# Fitting a helical minibinder to a Megasphaera YubB protein

The binder covered a surface of helices, strands and loops on a YubB ferredoxin-like domain-containing protein from Megasphaera, where acidic side chains lay among hydrophobic ones. All structures and binding effects described here were computed, not measured.

Target sequence: MANHVQNVLLVERQATQAVRKYVQRPENLFDFTTILPLSNASLEEKIRCWGTKENAMGAVFHKEDGSFSFQTLNAPPLPVIEQLSKKFPNCTFTLRWADEGGGICGEAAYRNGYEQYSLYPADGTRWQEELYELCWGQPMYIEGVNQPCKN

Starting binder, 91 residues: DAEIRAYIEQQLSAQQYIADKFMESIKPYASEEERARLQGEFEKQFAEFEAELRRPGLSLEERREIQKKTREKVSADNQIAKYRIKEAAAQ

Predicted structure:
Amino acid sequence: MANHVQNVLLVERQATQAVRKYVQRPENLFDFTTILPLSNASLEEKIRCWGTKENAMGAVFHKEDGSFSFQTLNAPPLPVIEQLSKKFPNCTFTLRWADEGGGICGEAAYRNGYEQYSLYPADGTRWQEELYELCWGQPMYIEGVNQPCKN
Amino acid sequence: DAEIRAYIEQQLSAQQYIADKFMESIKPYASEEERARLQGEFEKQFAEFEAELRRPGLSLEERREIQKKTREKVSADNQIAKYRIKEAAAQ
Repeated sequence: MANHVQNVLLVERQATQAVRKYVQRPENLFDFTTILPLSNASLEEKIRCWGTKENAMGAVFHKEDGSFSFQTLNAPPLPVIEQLSKKFPNCTFTLRWADEGGGICGEAAYRNGYEQYSLYPADGTRWQEELYELCWGQPMYIEGVNQPCKN
Repeated sequence: DAEIRAYIEQQLSAQQYIADKFMESIKPYASEEERARLQGEFEKQFAEFEAELRRPGLSLEERREIQKKTREKVSADNQIAKYRIKEAAAQ
């Protein structure tokens, strides 16, 4: 079945209102078509252009920190975030993501179309666990059930 | 120079990790023949990626651009291959 990836996008506070206005549509608070429009795109075209096969699902804006959360299928939408950063070139956009199954996680930051850094934690690292908890709001591992090898 | 060498080694390690996770994810659906074919394709692409990253005279920014393009291509190719493999297994 499709593997859901939770994404948390951090937006600099000075840009949050403008970014919200730019990316929202009536039915989707973070609509990829505002950033990278596709017309009659095949599944393969969406994957190549957006980095993921479907538009954002379940998008929420968090007033307390100005961030967005949304889900994608199988991969984070890194090309979409890169393009968004070109529209707001004086702002850094930081995406954190983790899949539901715990095999795909990372963090990347973009400014004006340039990747500032990208980080892909290896299995069993505390960093992997922290990204998962940030994205899903719950521990990656349950004590005594599925704990990873230490170190 | 040492900074560039460390960057290259980090990116090669990350690319191998990504391939390992992909192969693990398709193991329940893919035949031994298909996994062997994909492993061979990965090895070829990895060698090309390494050669591009190690080209003399490139700035760190230029090497980041090579890595970014490779990551995007590999992510898309892996997603498409996984869909096709799972579709075939369901028939």

The binder made most of its contacts through helix 3, with help from helix 1. Each step mutated the parent sequence, meaning the best binder so far, and was compared with it.

## Step 1: K86R

Binder K86, on helix 3, only grazed target M1. Introducing K86R sharply decreased the predicted affinity. No reliable binding arrangement emerged, which so marginal a contact did not explain.

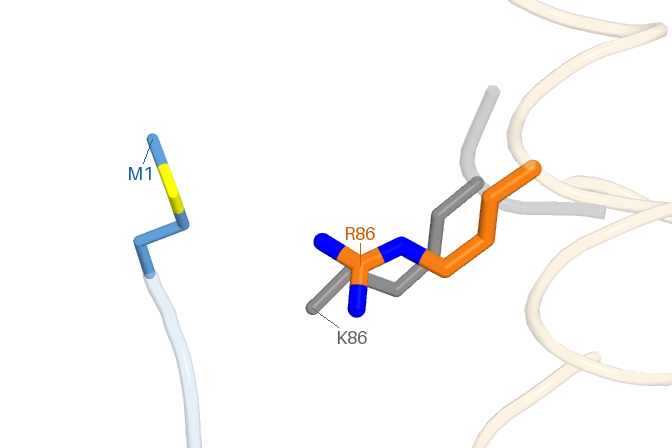
K86R near target M1, with the old side chain gray, the new one orange and target residues blue. These views use one predicted model apiece and draw its polar contacts as dashes; the text counts only contacts that most of the models share.

## Step 2: Y17R/K68N/I80K

On helix 1, Y17 hydrogen-bonded to target D123. On helix 3, K68 formed a salt bridge with target E82, and I80 rested against target E44, I47 and R48. For this variant, the modelled binding strength shrank greatly, and its placement was uncertain. Losing any of these contacts could have been responsible.

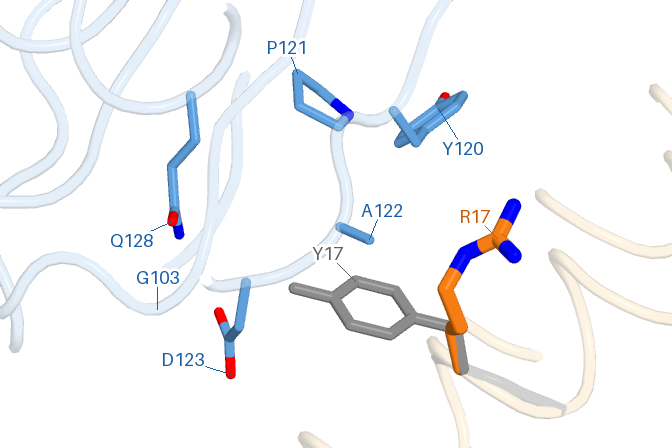
Y17R, overlaid on the parent pose, near target A122, D123 and Q128.

## Step 3: Q16R/K44E/I80L/Y83E

Binder Q16 (helix 1) and K44 (helix 2) had no lasting contacts, while I80 and Y83 lay against the target helix spanning L43 to R48. This binder was expected to bind less avidly than the parent sequence. It could not be docked confidently, perhaps because glutamate made a poor partner for hydrophobic target L43.

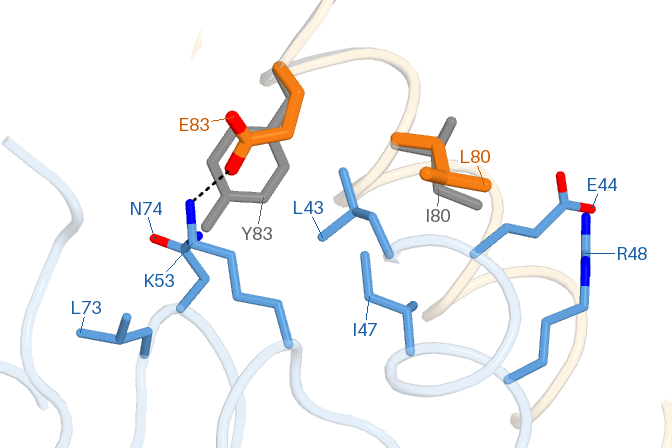
I80L/Y83E beside target L43, E44, I47 and R48.

## Step 4: E72M

Binder E72, on helix 3, sat near target E82, another negative charge. E72M was expected to strengthen the complex greatly, and it entered the parent sequence. Methionine nestled against target L78, P79, E82 and Y110, probably replacing repulsion with hydrophobic packing. Binder K68 also gained a hydrogen bond to the backbone of target G113, while binder R71 lost its salt bridge to target E115.

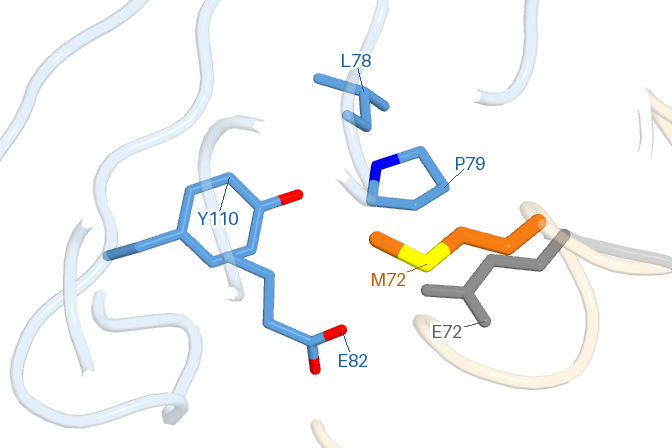
E72M among target L78, P79, E82 and Y110.

## Step 5: E65K

E65, on helix 3, also lay near target E82, while touching Y114 and hydrogen-bonding to the E115 backbone. Variant E65K behaved in the prediction as a severely compromised binder, with no dependable pose. Those contacts may have mattered more than the charge repulsion.

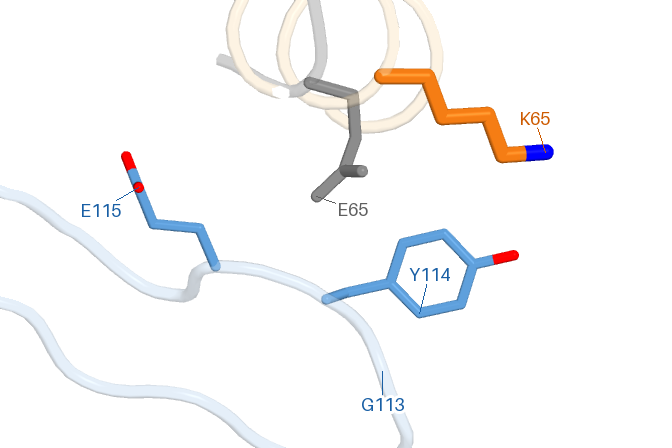
E65K beside target G113, Y114 and E115.

## Step 6: Q67N/Q79I/K82Q/R84I

Along helix 3, Q67 skimmed target E115, S118 and Y120, and binder K82 had no steady partner. Q79 touched target I47 and hydrogen-bonded to the G51 backbone, while R84 paired with target E44. All told, the variant was predicted to bind far more weakly. Its position was unresolved; one possible cause was that isoleucine's side chain could not replace Q79's hydrogen bond.

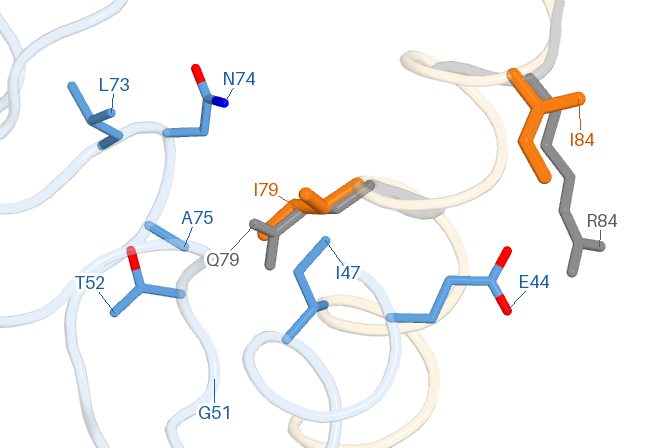
Q79I/R84I, overlaid on the parent pose, near target E44, I47 and G51.

## Step 7: E65L/A76N/R84L

Binder E65 touched target Y114, R84 paired with target E44, and A76, on helix 3, fitted against target I47 and R48. Introducing these mutations greatly decreased the computed affinity and left no trustworthy pose. Asparagine may have crowded alanine's space, though its effect was not isolated.

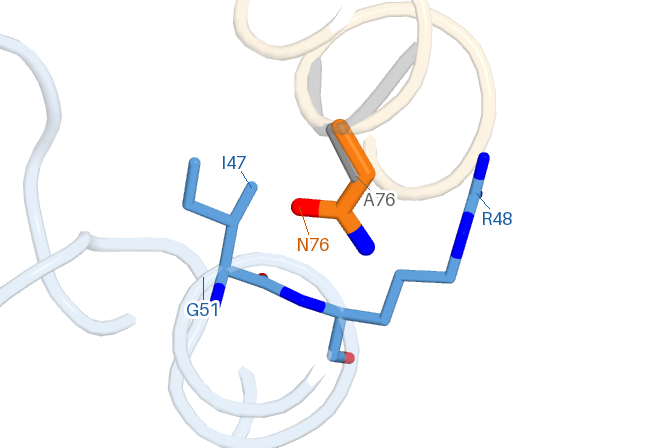
A76N, overlaid on the parent pose, near target I47, R48 and G51.

## Step 8: A14I/K21M/E61A

Binder A14 (helix 1) and E61 (helix 3) had no stable contacts, while K21 (helix 1) formed a salt bridge with target D123. Predicted binding strength grew substantially, and all three mutations joined the parent sequence. I14 reached target Y120, M21 lay against target G103, and binder R64 gained packing against target Q116. Added hydrophobic contact may have helped, as might removing E61's charge from a binder facing an acidic surface.

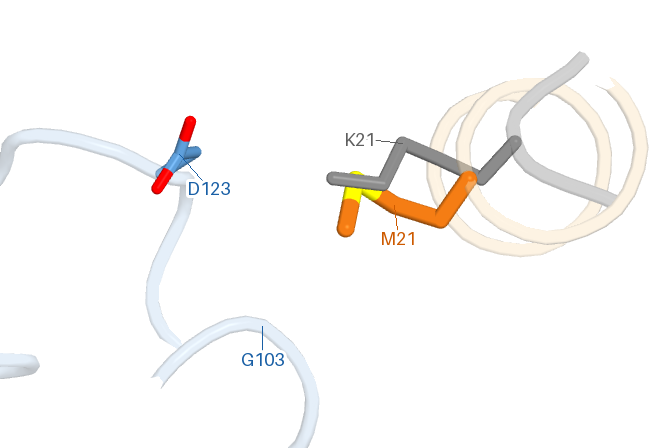
K21M near target G103 and D123.

## Step 9: Y17H/I80M/Y83R

Binder Y17 contacted target A122 and D123, while I80 and Y83 covered the target helix bearing L43 and I47. This binder was predicted to bind far less avidly than the parent sequence. No convincing complex formed, possibly because both tyrosine contacts were disturbed together.

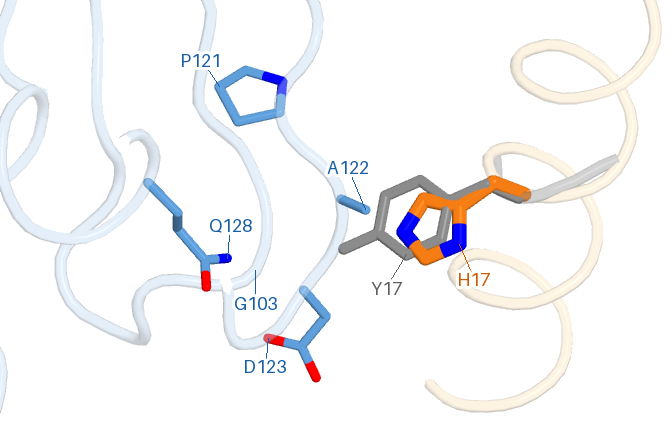
Y17H, overlaid on the parent pose, near target A122, D123 and Q128.

## Step 10: E65Y/K68R/R84M

Binder E65 touched target Y114, and R84 paired with target E44. K68 lay against target Y110 and E115, bridging to E82 and hydrogen-bonding to the G113 backbone. The mutations were expected to weaken the complex severely, and its geometry was uncertain. Arginine kept the charge but may not have fitted lysine's niche; the other mutations could equally have mattered.

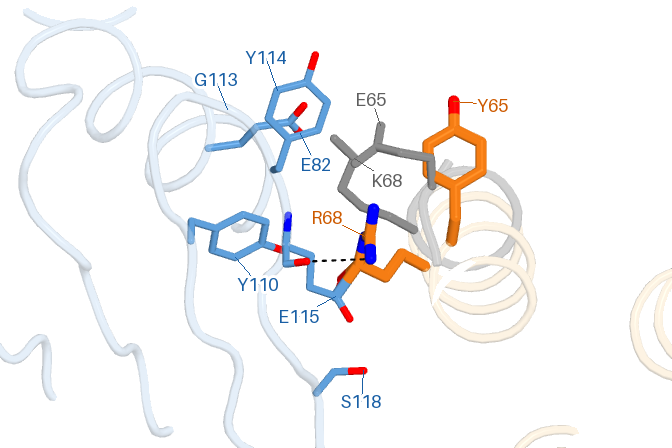
E65Y/K68R near target E82, Y110, Y114 and E115.

## Step 11: Y17R/E65V/K68M/I80M

These binder positions contacted target D123, Y114, E82 and I47, respectively. The variant behaved computationally as a much poorer binder, without a credible placement. Losing K68's salt bridge and Y17's ring plausibly contributed.

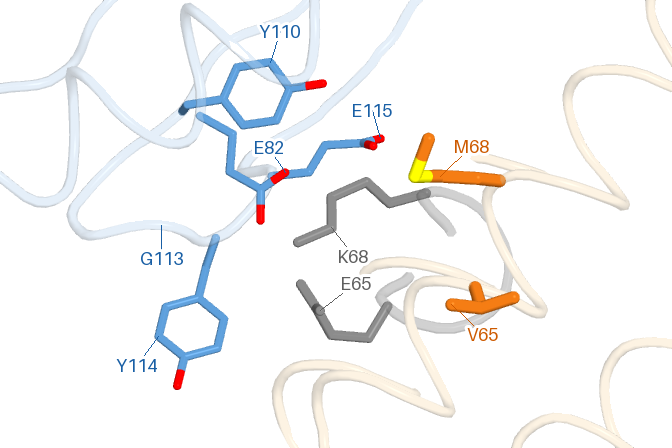
E65V/K68M near target E82, Y110 and Y114.

## Step 12: Q67Y

Binder Q67 now hydrogen-bonded to target E115. All told, Q67Y was predicted to bind much more weakly. Tyrosine only brushed target E115, S118 and Y120. Although binder R71 gained a hydrogen bond to target Y120, Y17 and M21 lost their packing against target D123 and G103. The bulky ring apparently cost a polar contact and unsettled helix 1.

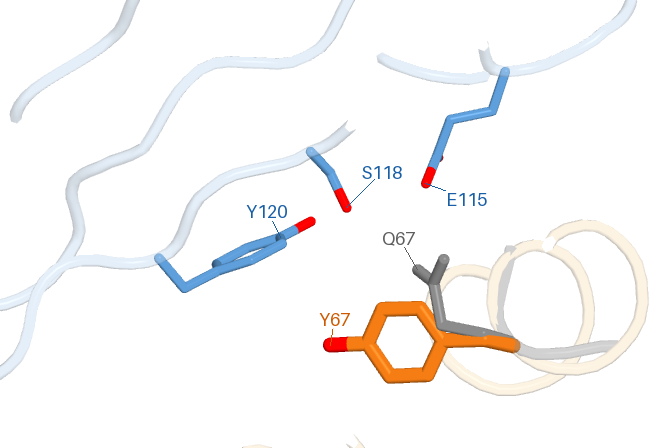
Q67Y beside target E115, S118 and Y120.

## Step 13: M72R

Binder M72 sat against target L78, P79, E82 and Y110. With M72R, the binder was expected to bind about as avidly as the parent sequence, which kept methionine. Arginine still touched target L78 and P79, adding a salt bridge to E82 and a hydrogen bond to Y110. These gains may have been offset as binder K68 and A76 lost packing against target Y110 and I47.

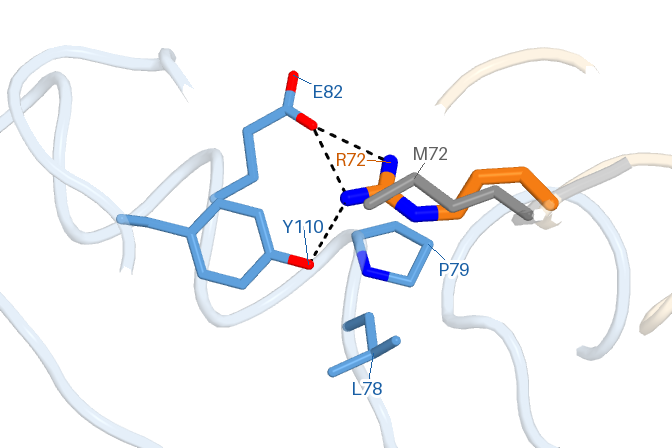
M72R among target L78, P79, E82 and Y110.

## Step 14: R64E/K68R/R71L/D77M

On helix 3, R64 lay against target E115 and Q116, and R71 against target Y120. K68 and D77 formed salt bridges with target E82 and R48. This combination was expected to weaken the complex greatly, and no reliable pose was found. Placing glutamate beside target E115 and removing D77's salt bridge were plausible causes.

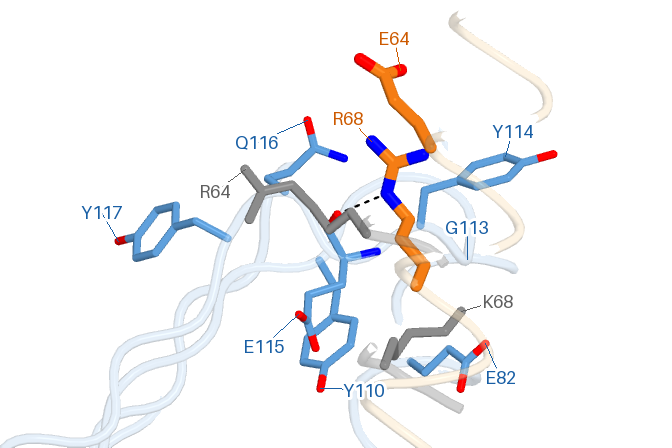
R64E/K68R near target E82, Y110, E115 and Q116.

## Step 15: I14E/M21K/R35L/R84E

Binder I14 touched target Y120, M21 touched target G103, and R84 paired with target E44; R35 (helix 2) had no steady contact. The variant behaved in the model as an improved binder and became the parent sequence.

E14 kept the packing against target Y120 and hydrogen-bonded to its backbone. The restored K21 bridged to target D123, bonded to the G102 backbone and touched G103 and I104. Binder Y17 and R64 gained hydrogen bonds to target Q128 and the Q116 backbone, while L35 and E84 had no lasting partners. The richer polar network probably outweighed R84's lost salt bridge, which also cast doubt on K21M as the source of step 8's gain.

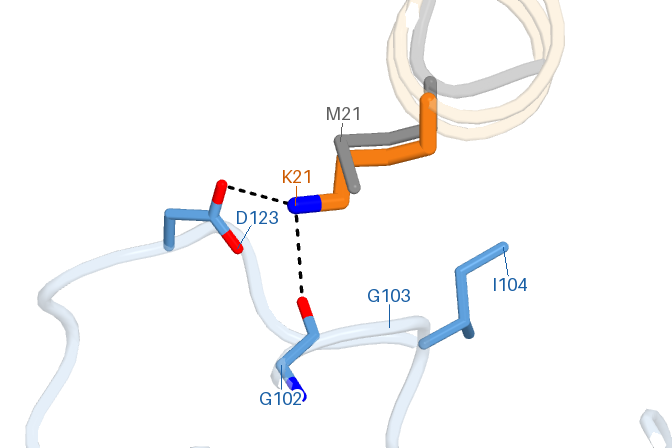
M21K beside target G102, G103, I104 and D123.

## Step 16: Q10W/E14V/R64H/Y83P

Binder Q10, on helix 1, grazed target S118 and L119. E14 bonded to target Y120, R64 lay along target E115 to Y117, and Y83 touched target L43. All told, the variant was predicted to bind far more weakly.

The binder shifted: W10 met target Y117 and S118, V14 touched target Y120 without a hydrogen bond, and H64 moved to target Y114. P83 made no steady contact, and Y17 lost its hold on target A122 and D123. Lost hydrogen bonds and proline's tendency to disrupt helices may both have contributed.

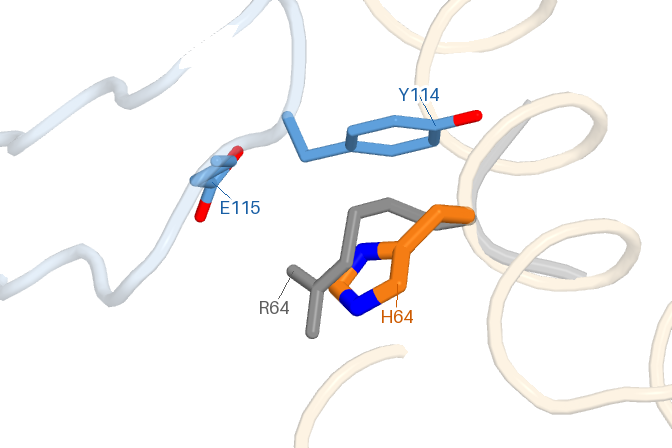
R64H near target Y114 and E115, with the parent binder overlaid on the new pose.

## What this target wanted from a binder

The best design came from step 15. It carried A14E/R35L/E61A/E72M/R84E relative to the start and was predicted to bind far more strongly.

Final sequence: DAEIRAYIEQQLSEQQYIADKFMESIKPYASEEELARLQGEFEKQFAEFEAELRRPGLSLAERREIQKKTRMKVSADNQIAKYEIKEAAAQ

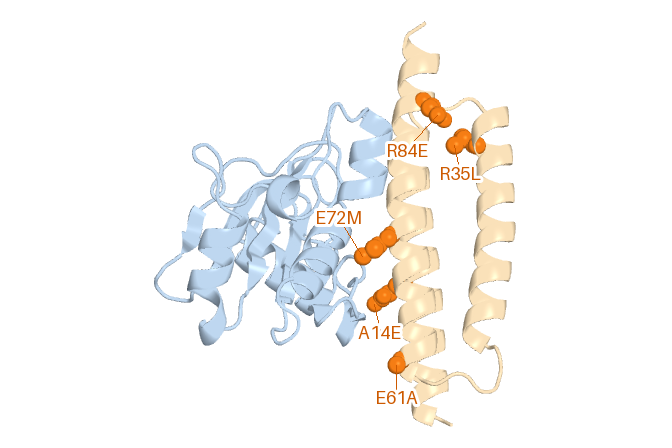
The final complex, with the target pale blue, the binder pale orange and side chains differing from the start as orange spheres.

The predictions most clearly favored replacing glutamate at binder position 72 with methionine or arginine, long side chains that packed against target L78 and P79 without repelling E82. Single mutations also supported glutamate over lysine at 65, glutamine over tyrosine at 67 and, for unclear reasons, lysine over arginine at 86.

Evidence elsewhere came from combined mutations and was less certain. On helix 1, the predictions favored E14, Y17 and K21, which both packed and hydrogen-bonded against the target's loops. On helix 3, they favored positive R64 and K68 near target glutamates, small A76, acidic D77 opposite target R48, hydrogen-bonding Q79, and hydrophobic contact from I80 and Y83. R84's salt bridge appeared dispensable. Changes to avoid included replacing K68 or Y17 and putting charge or proline into the I80 and Y83 patch.